# Interface mutations in a minibinder against RecX

The target is the regulatory protein RecX from Megasphaera, possibly a single domain of it.

Target sequence: MINKEVYGKALRYLQVRFLSEGELVQKLNRYGAVEGDIAAVINKLKQERFIDDQRLALAVAEQYMKKKQYGRLYIVHKLKRRYLPIPSILSSLNERDIACQLVKKKFLQDDVDKKKIARYLTNRGFSVSIISEILHEYLY

Starting binder: GKLEKLTKQARIGSDLTEMFGAIMVAIDDDNSKAYKGAKKGYKISLAIFRELLKLAVEQLEKEAQ

Computed backbone of the complex, before any changes:
Amino acid sequence: MINKEVYGKALRYLQVRFLSEGELVQKLNRYGAVEGDIAAVINKLKQERFIDDQRLALAVAEQYMKKKQYGRLYIVHKLKRRYLPIPSILSSLNERDIACQLVKKKFLQDDVDKKKIARYLTNRGFSVSIISEILHEYLY
Amino acid sequence: GKLEKLTKQARIGSDLTEMFGAIMVAIDDDNSKAYKGAKKGYKISLAIFRELLKLAVEQLEKEAQ
């Protein structure tokens, strides 16, 4: 038997935005629902397809990938903060091409400050190996 | 019952929202007619989903009285 008060609260949270299972469990815990009632509500919401971590993770990852503004580490961080799995499509991200295009748009070629480029790419979640490749290419 | 009808309808809205979101991601040209149509479908289906959830919560509250 499902706790209708907990189920109603969960539906109110989902009315605001799509949530992961982990996000919703956290919100229901903060609300004060007991663990057994939370588990039953989560199972019901999964059956109703109102929560689906694989579907949400894919949607979030694809939105960031389409922007062509971020490295893989940035997107992984965004997914982990939301208790989401890392979808396999993220491995297809062309980080080198994205980083290269971002630097070409942002920085002048002559007397380019390597530390400034490295910090810019680090803040956007590109790996050290990608950053090193970009800096080597633009120096020569 | 009424609650189950509302949540079944909300599920359709949620599935449509996901479908339109996936279409928007697949279209490179954000200015295209196809993208704009998918974006409109996304907004409408999301609004319907949220309204049906609101009605479902209201129905739950009526049944608790």
């Amino acid at each position: 038997m499902i706790n209708k008060e907990v189920y109603g609260k969960a539906l109110r949270y989902l009315q605001v935005r799509f949530l992961s299972e982990g996000e919703l469990v956290q919100k229901l815990n903060r609300y004060g629902a007991v663990e057994g009632d939370i588990a039953a509500v989560i199972n019901k919401l999964k059956q109703e397809r109102f929560i689906d971590d694989q579907r949400l993770a894919l949607a979030v990852a694809e939105q960031y990938m389409k922007k062509k503004q971020y490295g893989r580490l940035y997107i992984v961080h965004k997914l982990k903060r939301r208790y989401l799995p890392i979808p396999s499509i993220l491995s297809s991200l062309n980080e080198r091409d994205i980083a290269c295009q971002l630097v070409k748009k942002k920085f002048l070629q002559d007397d380019v400050d390597k530390k400034k480029i490295a910090r810019y790419l680090t803040n956007r979640g590109f790996s050290v190996s990608i950053i090193s490749e970009i800096l080597h290419e633009y120096l020569y | 019952g009424k609650l189950e009808k509302l949540t079944k309808q909300a599920r359709i809205g949620s599935d449509l929202t996901e479908m339109f979101g996936a279409i928007m991601v697949a279209i490179d040209d954000d200015n295209s007619k196809a993208y704009k149509g998918a974006k409109k479908g996304y907004k409408i289906s999301l609004a319907i989903f949220r309204e049906l959830l609101k009605l479902a919560v209201e129905q739950l509250e009526k049944e608790a009285q």

Every structure and binding outcome here is predicted, and none has been measured.

## 1. Arg50 to Tyr

On this prediction, changing the binder's Arg50 to Tyr would make binding much weaker. Arg50, in helix 2, lies against target Gln15 and hydrogen bonds to the backbone of Gln15 and Val16. The variant has no reliable pose. A rigid aromatic side chain probably cannot reproduce those bonds, and the starting design remains the incumbent.

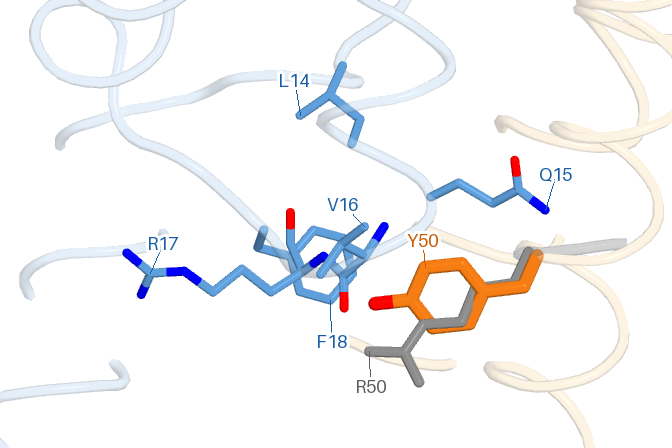
Binder Arg50 to Tyr, overlaid on the earlier pose near target Gln15 and Val16, with the old side chain gray, the new one orange and target residues blue. Only one of the repeated predictions is pictured each time, with dashes for its possible hydrogen bonds; the text follows the consensus of the predictions, so the two can differ.

## 2. Leu60 to Gln

With Leu60 changed to Gln, predicted binding suffers badly. Leu60, late in helix 2, rests against target Lys4 and Tyr7, whereas the variant cannot be placed with confidence. A polar amide is probably a poor partner for the tyrosine ring and the lysine's hydrocarbon stem. Leucine stays.

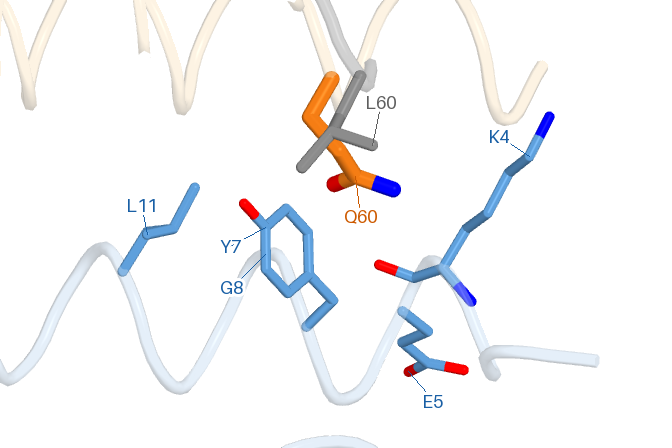
Binder Leu60 to Gln, near target Lys4 and Tyr7.

## 3. Ala10 to Lys and Val57 to Ala

The binder bearing Ala10 to Lys and Val57 to Ala is predicted to fall far below the incumbent. Ala10 in helix 1 contacts target Phe50, and Val57 in helix 2 covers target Leu11 and Arg12. No dependable pose emerges for the variant. Lysine may crowd the ring and alanine may leave a gap, but the effects cannot be separated. Both mutations are dropped.

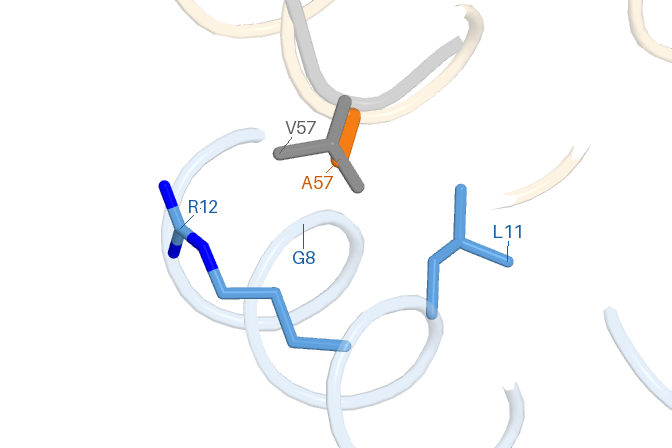
Binder Val57 to Ala, overlaid on the earlier pose near target Leu11 and Arg12.

## 4. Leu60 to Tyr

On this prediction, Leu60 to Tyr would weaken binding sharply. Leucine's fit against target Lys4 and Tyr7 again gives way to an uncertain pose, and the mutation is discarded. Together with step 2, this suggests that the site favors a nonpolar side chain of moderate size.

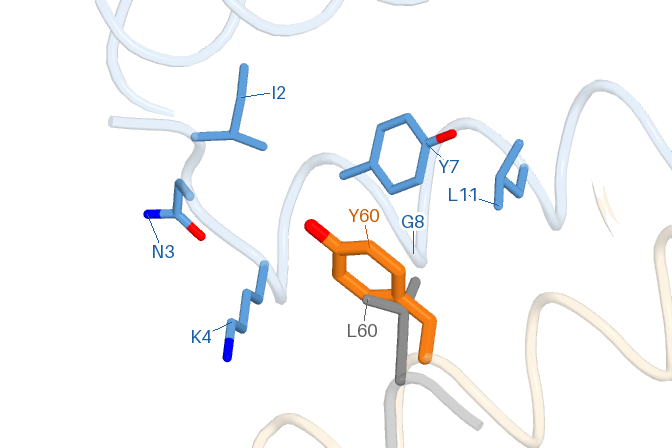
Binder Leu60 to Tyr, near target Lys4, Tyr7 and Leu11.

## 5. Arg50 to Lys and Leu53 to Ile

With Arg50 changed to Lys and Leu53 to Ile, predicted binding improves. Lys50 stays against target Gln15 and keeps a backbone hydrogen bond with it, but loses the bond to Val16. Ile53, also in helix 2, retains target Gln15 and Phe50 while trading Leu14 for Leu11. Elsewhere, binder Ser14 replaces Leu46 against target Phe18, and binder Val25 reaches target Lys66.

The pair may seat the helix better, although neither mutation can be credited alone. This variant becomes the incumbent.

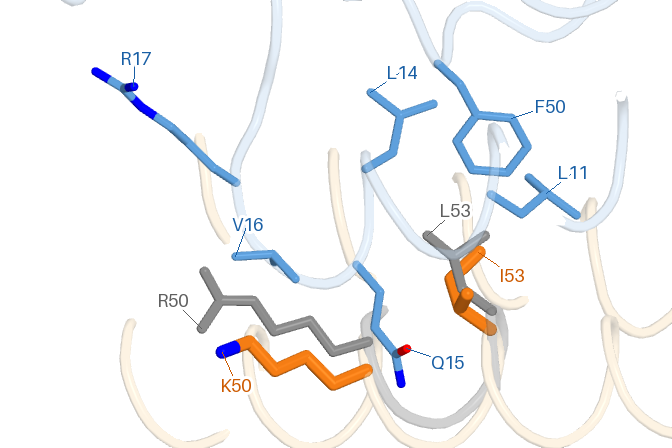
Binder Arg50 to Lys and Leu53 to Ile, near target Leu11, Leu14, Gln15 and Phe50.

## 6. Ser14 to Met

The binder bearing Ser14 to Met is predicted to outperform the incumbent. From helix 1, serine reaches only target Phe18, while methionine spans Phe18 and Phe50. Its flexible, nonpolar chain plausibly fills the space beside these rings better than a small hydroxyl group. Binder Leu46 also regains target Phe18, although binder Glu63 loses its salt bridge to target Lys4. Met14 is carried forward.

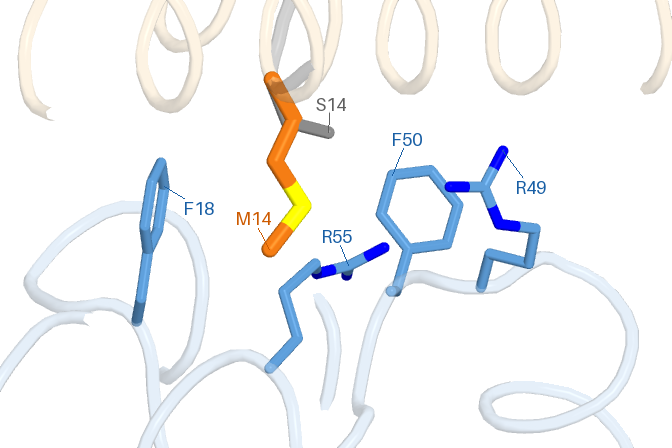
Binder Ser14 to Met, near target Phe18 and Phe50.

## 7. Glu18 to Tyr

On this prediction, Glu18 to Tyr would make binding stronger. In helix 1 of the incumbent, Glu18 touches target Phe18 and forms a salt bridge with target Arg55. Tyrosine gives up the charge pairing but stays against both residues and extends to target Leu56 and Ala59. The wider nonpolar contact probably outweighs the lost bridge. Binder Lys50 also adds a hydrogen bond to the backbone of target Gln15. Tyr18 joins the incumbent.

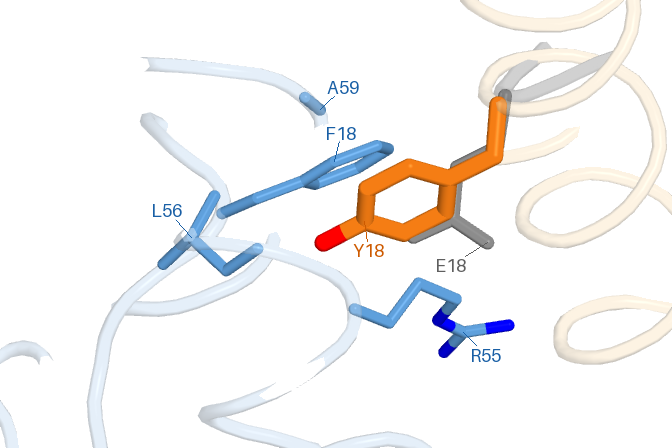
Binder Glu18 to Tyr, near target Phe18, Arg55, Leu56 and Ala59.

## 8. Ile27 to Val and Ile53 to Met

With Ile27 changed to Val and Ile53 to Met, predicted binding is essentially unaffected. Loop residue 27 hydrogen bonds to target Lys66 through the backbone, which valine does equally well. Met53 meets the same target residues as isoleucine: Leu11, Gln15 and Phe50. Binder Lys50 gains a bond to the backbone of target Val16, with no evident benefit. Neither mutation is kept.

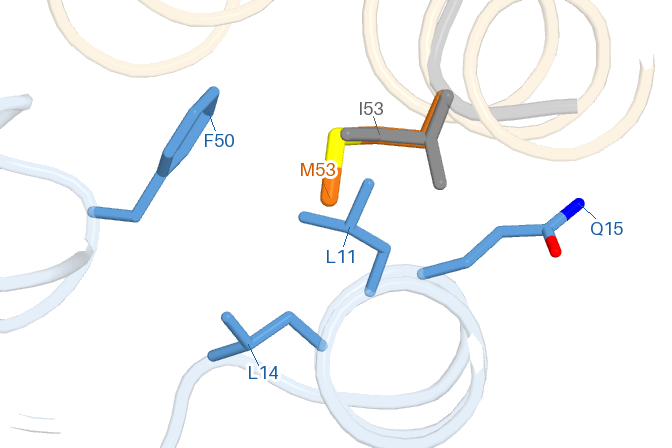
Binder Ile53 to Met, near target Leu11, Gln15 and Phe50.

## 9. Ala64 to Ser

The binder bearing Ala64 to Ser is predicted to perform like the incumbent. At the end of helix 2, either residue only grazes target Lys4, so the added hydroxyl probably has little to engage. Alanine is retained.

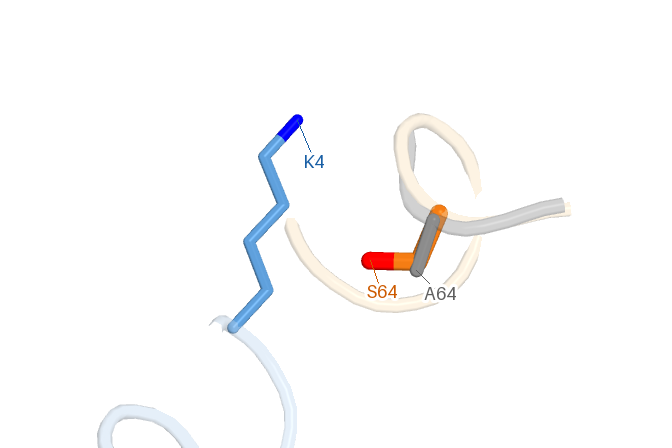
Binder Ala64 to Ser, near target Lys4.

## 10. Arg11 to Phe and Val25 to Ala

On this prediction, Arg11 to Phe together with Val25 to Ala would leave binding much the same. Both mutations lie in helix 1. Phe11 sits against target Arg49 and Phe50, as arginine does, while Ala25 keeps target Glu62 but falls short of Gln63 and Lys66. Both sites may be tolerant, or a gain may offset a loss. The incumbent stands.

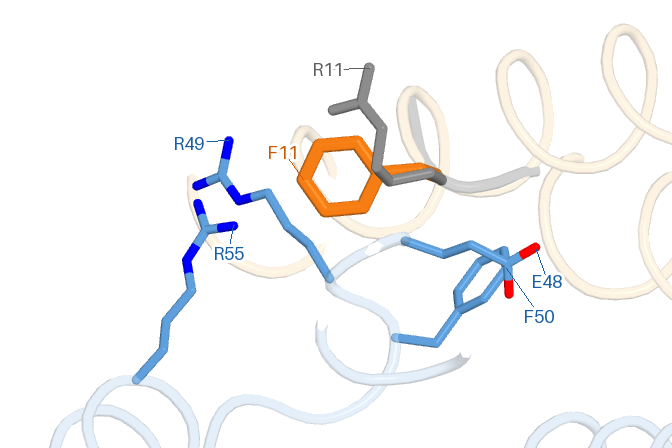
Binder Arg11 to Phe, near target Arg49 and Phe50.

## 11. Arg11 to Gln

With Arg11 changed to Gln, predicted binding hardly moves. Glutamine keeps target Phe50 but exchanges Arg49 for Glu48, hydrogen bonding to its backbone. Binder Asp15 gains a salt bridge to target Arg49. The rearrangement is not adopted, but it suggests that position 11 does not need a positive charge.

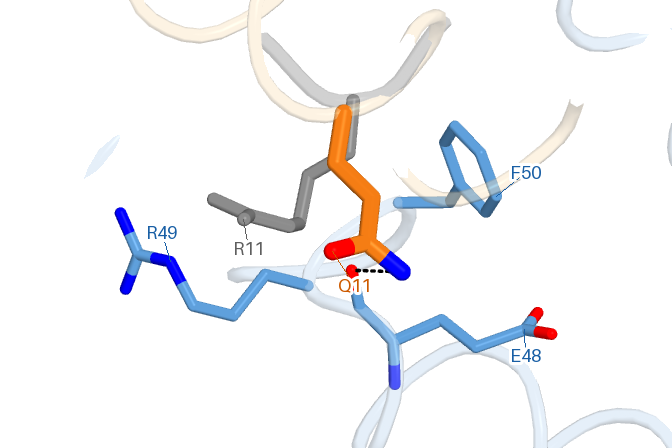
Binder Arg11 to Gln, near target Glu48, Arg49 and Phe50.

## 12. Arg11 to Glu and Lys50 to Thr

The binder bearing Arg11 to Glu and Lys50 to Thr is predicted to underperform the incumbent by a wide margin. Glu11 retains target Arg49 and Phe50 and forms a salt bridge with Arg49. Thr50 still touches target Gln15 but loses its hydrogen bonds there, and binder Phe49 leaves target Leu14. Added bridges from binder Asp15 to target Arg49 and binder Glu63 to target Lys4 do not compensate.

Given step 1 and the tolerance seen at position 11, the short threonine is the likelier cause, though it is not tested alone. Both mutations are dropped.

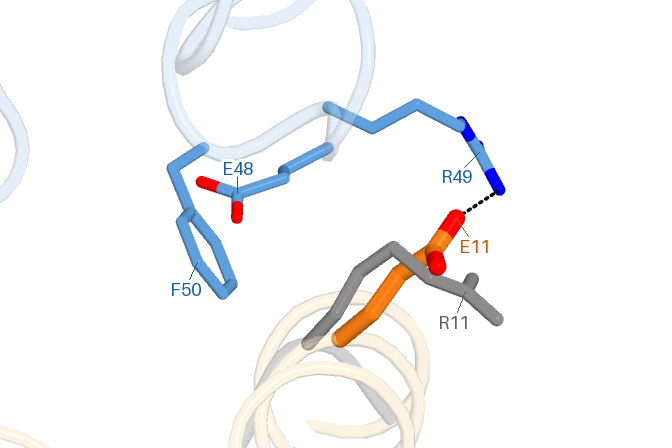
Binder Arg11 to Glu, near target Glu48, Arg49 and Phe50.

## 13. Thr7 to Val

On this prediction, Thr7 to Val would make no appreciable difference to binding. Early in helix 1, valine preserves threonine's contact with target Phe50 and adds Glu48. The two side chains have similar shapes, which may matter more here than the hydroxyl. Threonine stays.

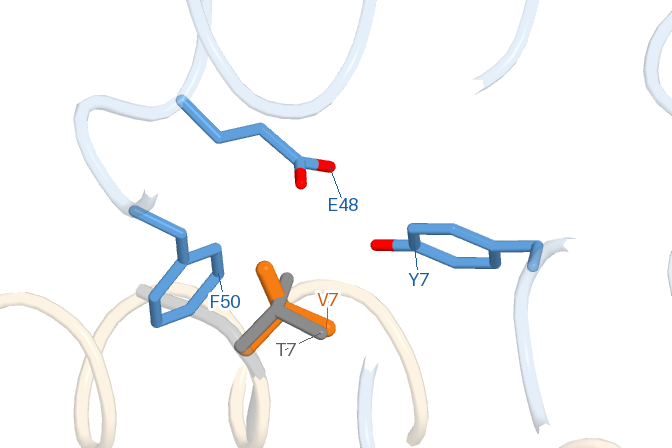
Binder Thr7 to Val, near target Glu48 and Phe50.

## 14. Asp30 to Thr

With Asp30 changed to Thr, predicted binding holds about level. The loop aspartate forms a salt bridge with target Lys66, whereas threonine makes no lasting contact with the target. Binder Val25 gains a backbone hydrogen bond to target Lys66 and loses Gln63. The bridge may contribute little, or the new bond may replace it. Aspartate is retained.

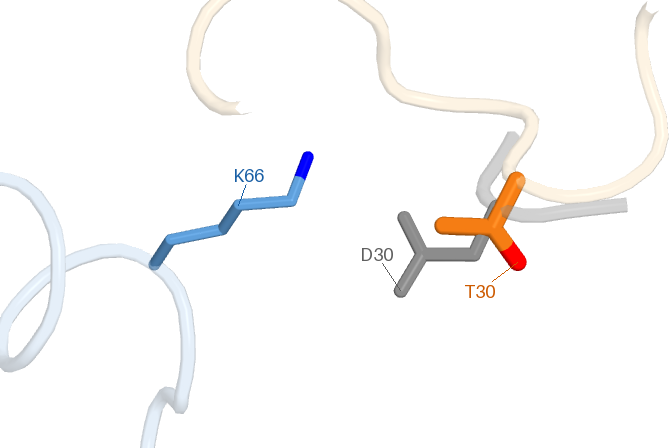
Binder Asp30 to Thr, near target Lys66.

## 15. Ala10 to Phe

The binder bearing Ala10 to Phe is predicted to do far worse than the incumbent. Phenylalanine keeps alanine's contact with target Phe50 and adds Leu11, but helix 2 loses ground. Binder Phe49 leaves target Leu14, binder Ile53 leaves target Phe50, and binder Lys50 loses a bond to the backbone of target Gln15. Binder Glu63 regains its bridge to target Lys4.

The ring probably wedges into a space too small for it, a reading that also fits the lysine in step 3. Alanine stays.

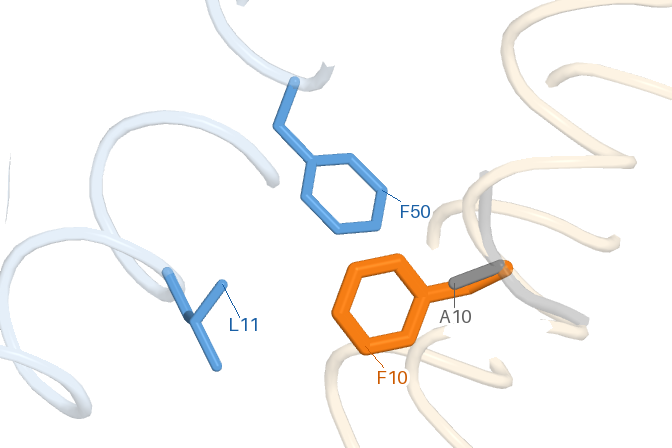
Binder Ala10 to Phe, near target Leu11 and Phe50.

## 16. Val25 to Glu

On this prediction, Val25 to Glu would leave binding about where it is. Glutamate lies against target Glu62, Gln63 and Lys66, just as valine does, without forming a salt bridge. This polar patch appears to accept varied side chains, and the incumbent is unchanged.

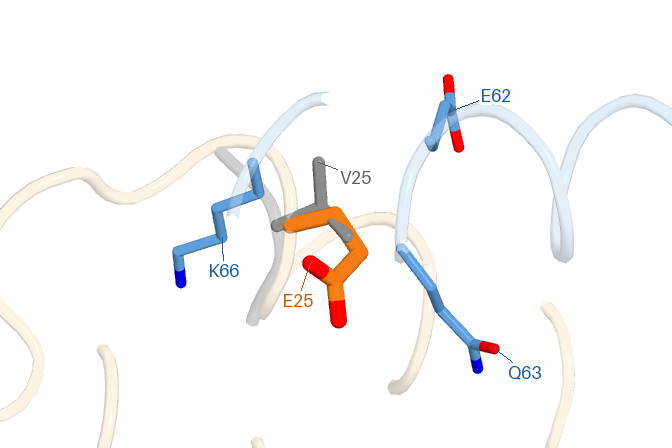
Binder Val25 to Glu, near target Glu62, Gln63 and Lys66.

## The resulting design

The best design is the one from step 7, bearing Ser14 to Met, Glu18 to Tyr, Arg50 to Lys and Leu53 to Ile. It is predicted to bind far better than the starting design, with a confidently modelled interface.

Final binder: GKLEKLTKQARIGMDLTYMFGAIMVAIDDDNSKAYKGAKKGYKISLAIFKELIKLAVEQLEKEAQ

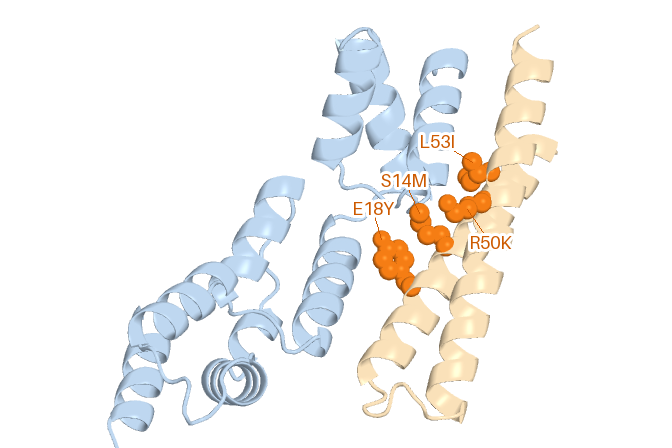
The final complex, with the target pale blue, the binder pale orange and side chains that differ from the start as orange spheres.

## What the predictions favor against RecX

The predictions favor nonpolar coverage of target Phe18 and Phe50. On binder helix 1, Met14 spans both rings, and Tyr18 extends from Phe18 across target Arg55, Leu56 and Ala59. Position 10 appears to need a small residue such as alanine.

On binder helix 2, Leu46 and Phe49 share the aromatic patch. Position 50 favors a long, basic hydrogen bond donor, lysine or arginine, beside the backbone of target Gln15. Isoleucine or methionine suits position 53, against target Leu11, Gln15 and Phe50, and leucine suits position 60, against target Lys4 and Tyr7. Val57 is worth keeping, although its role is not isolated.

Binder positions 7, 11, 25, 27, 30 and 64 tolerate some substitution, and extra salt bridges are no guarantee of better predicted binding. The changes to avoid are bulk at position 10, tyrosine and probably short side chains at 50, and polar or large aromatic residues at 60.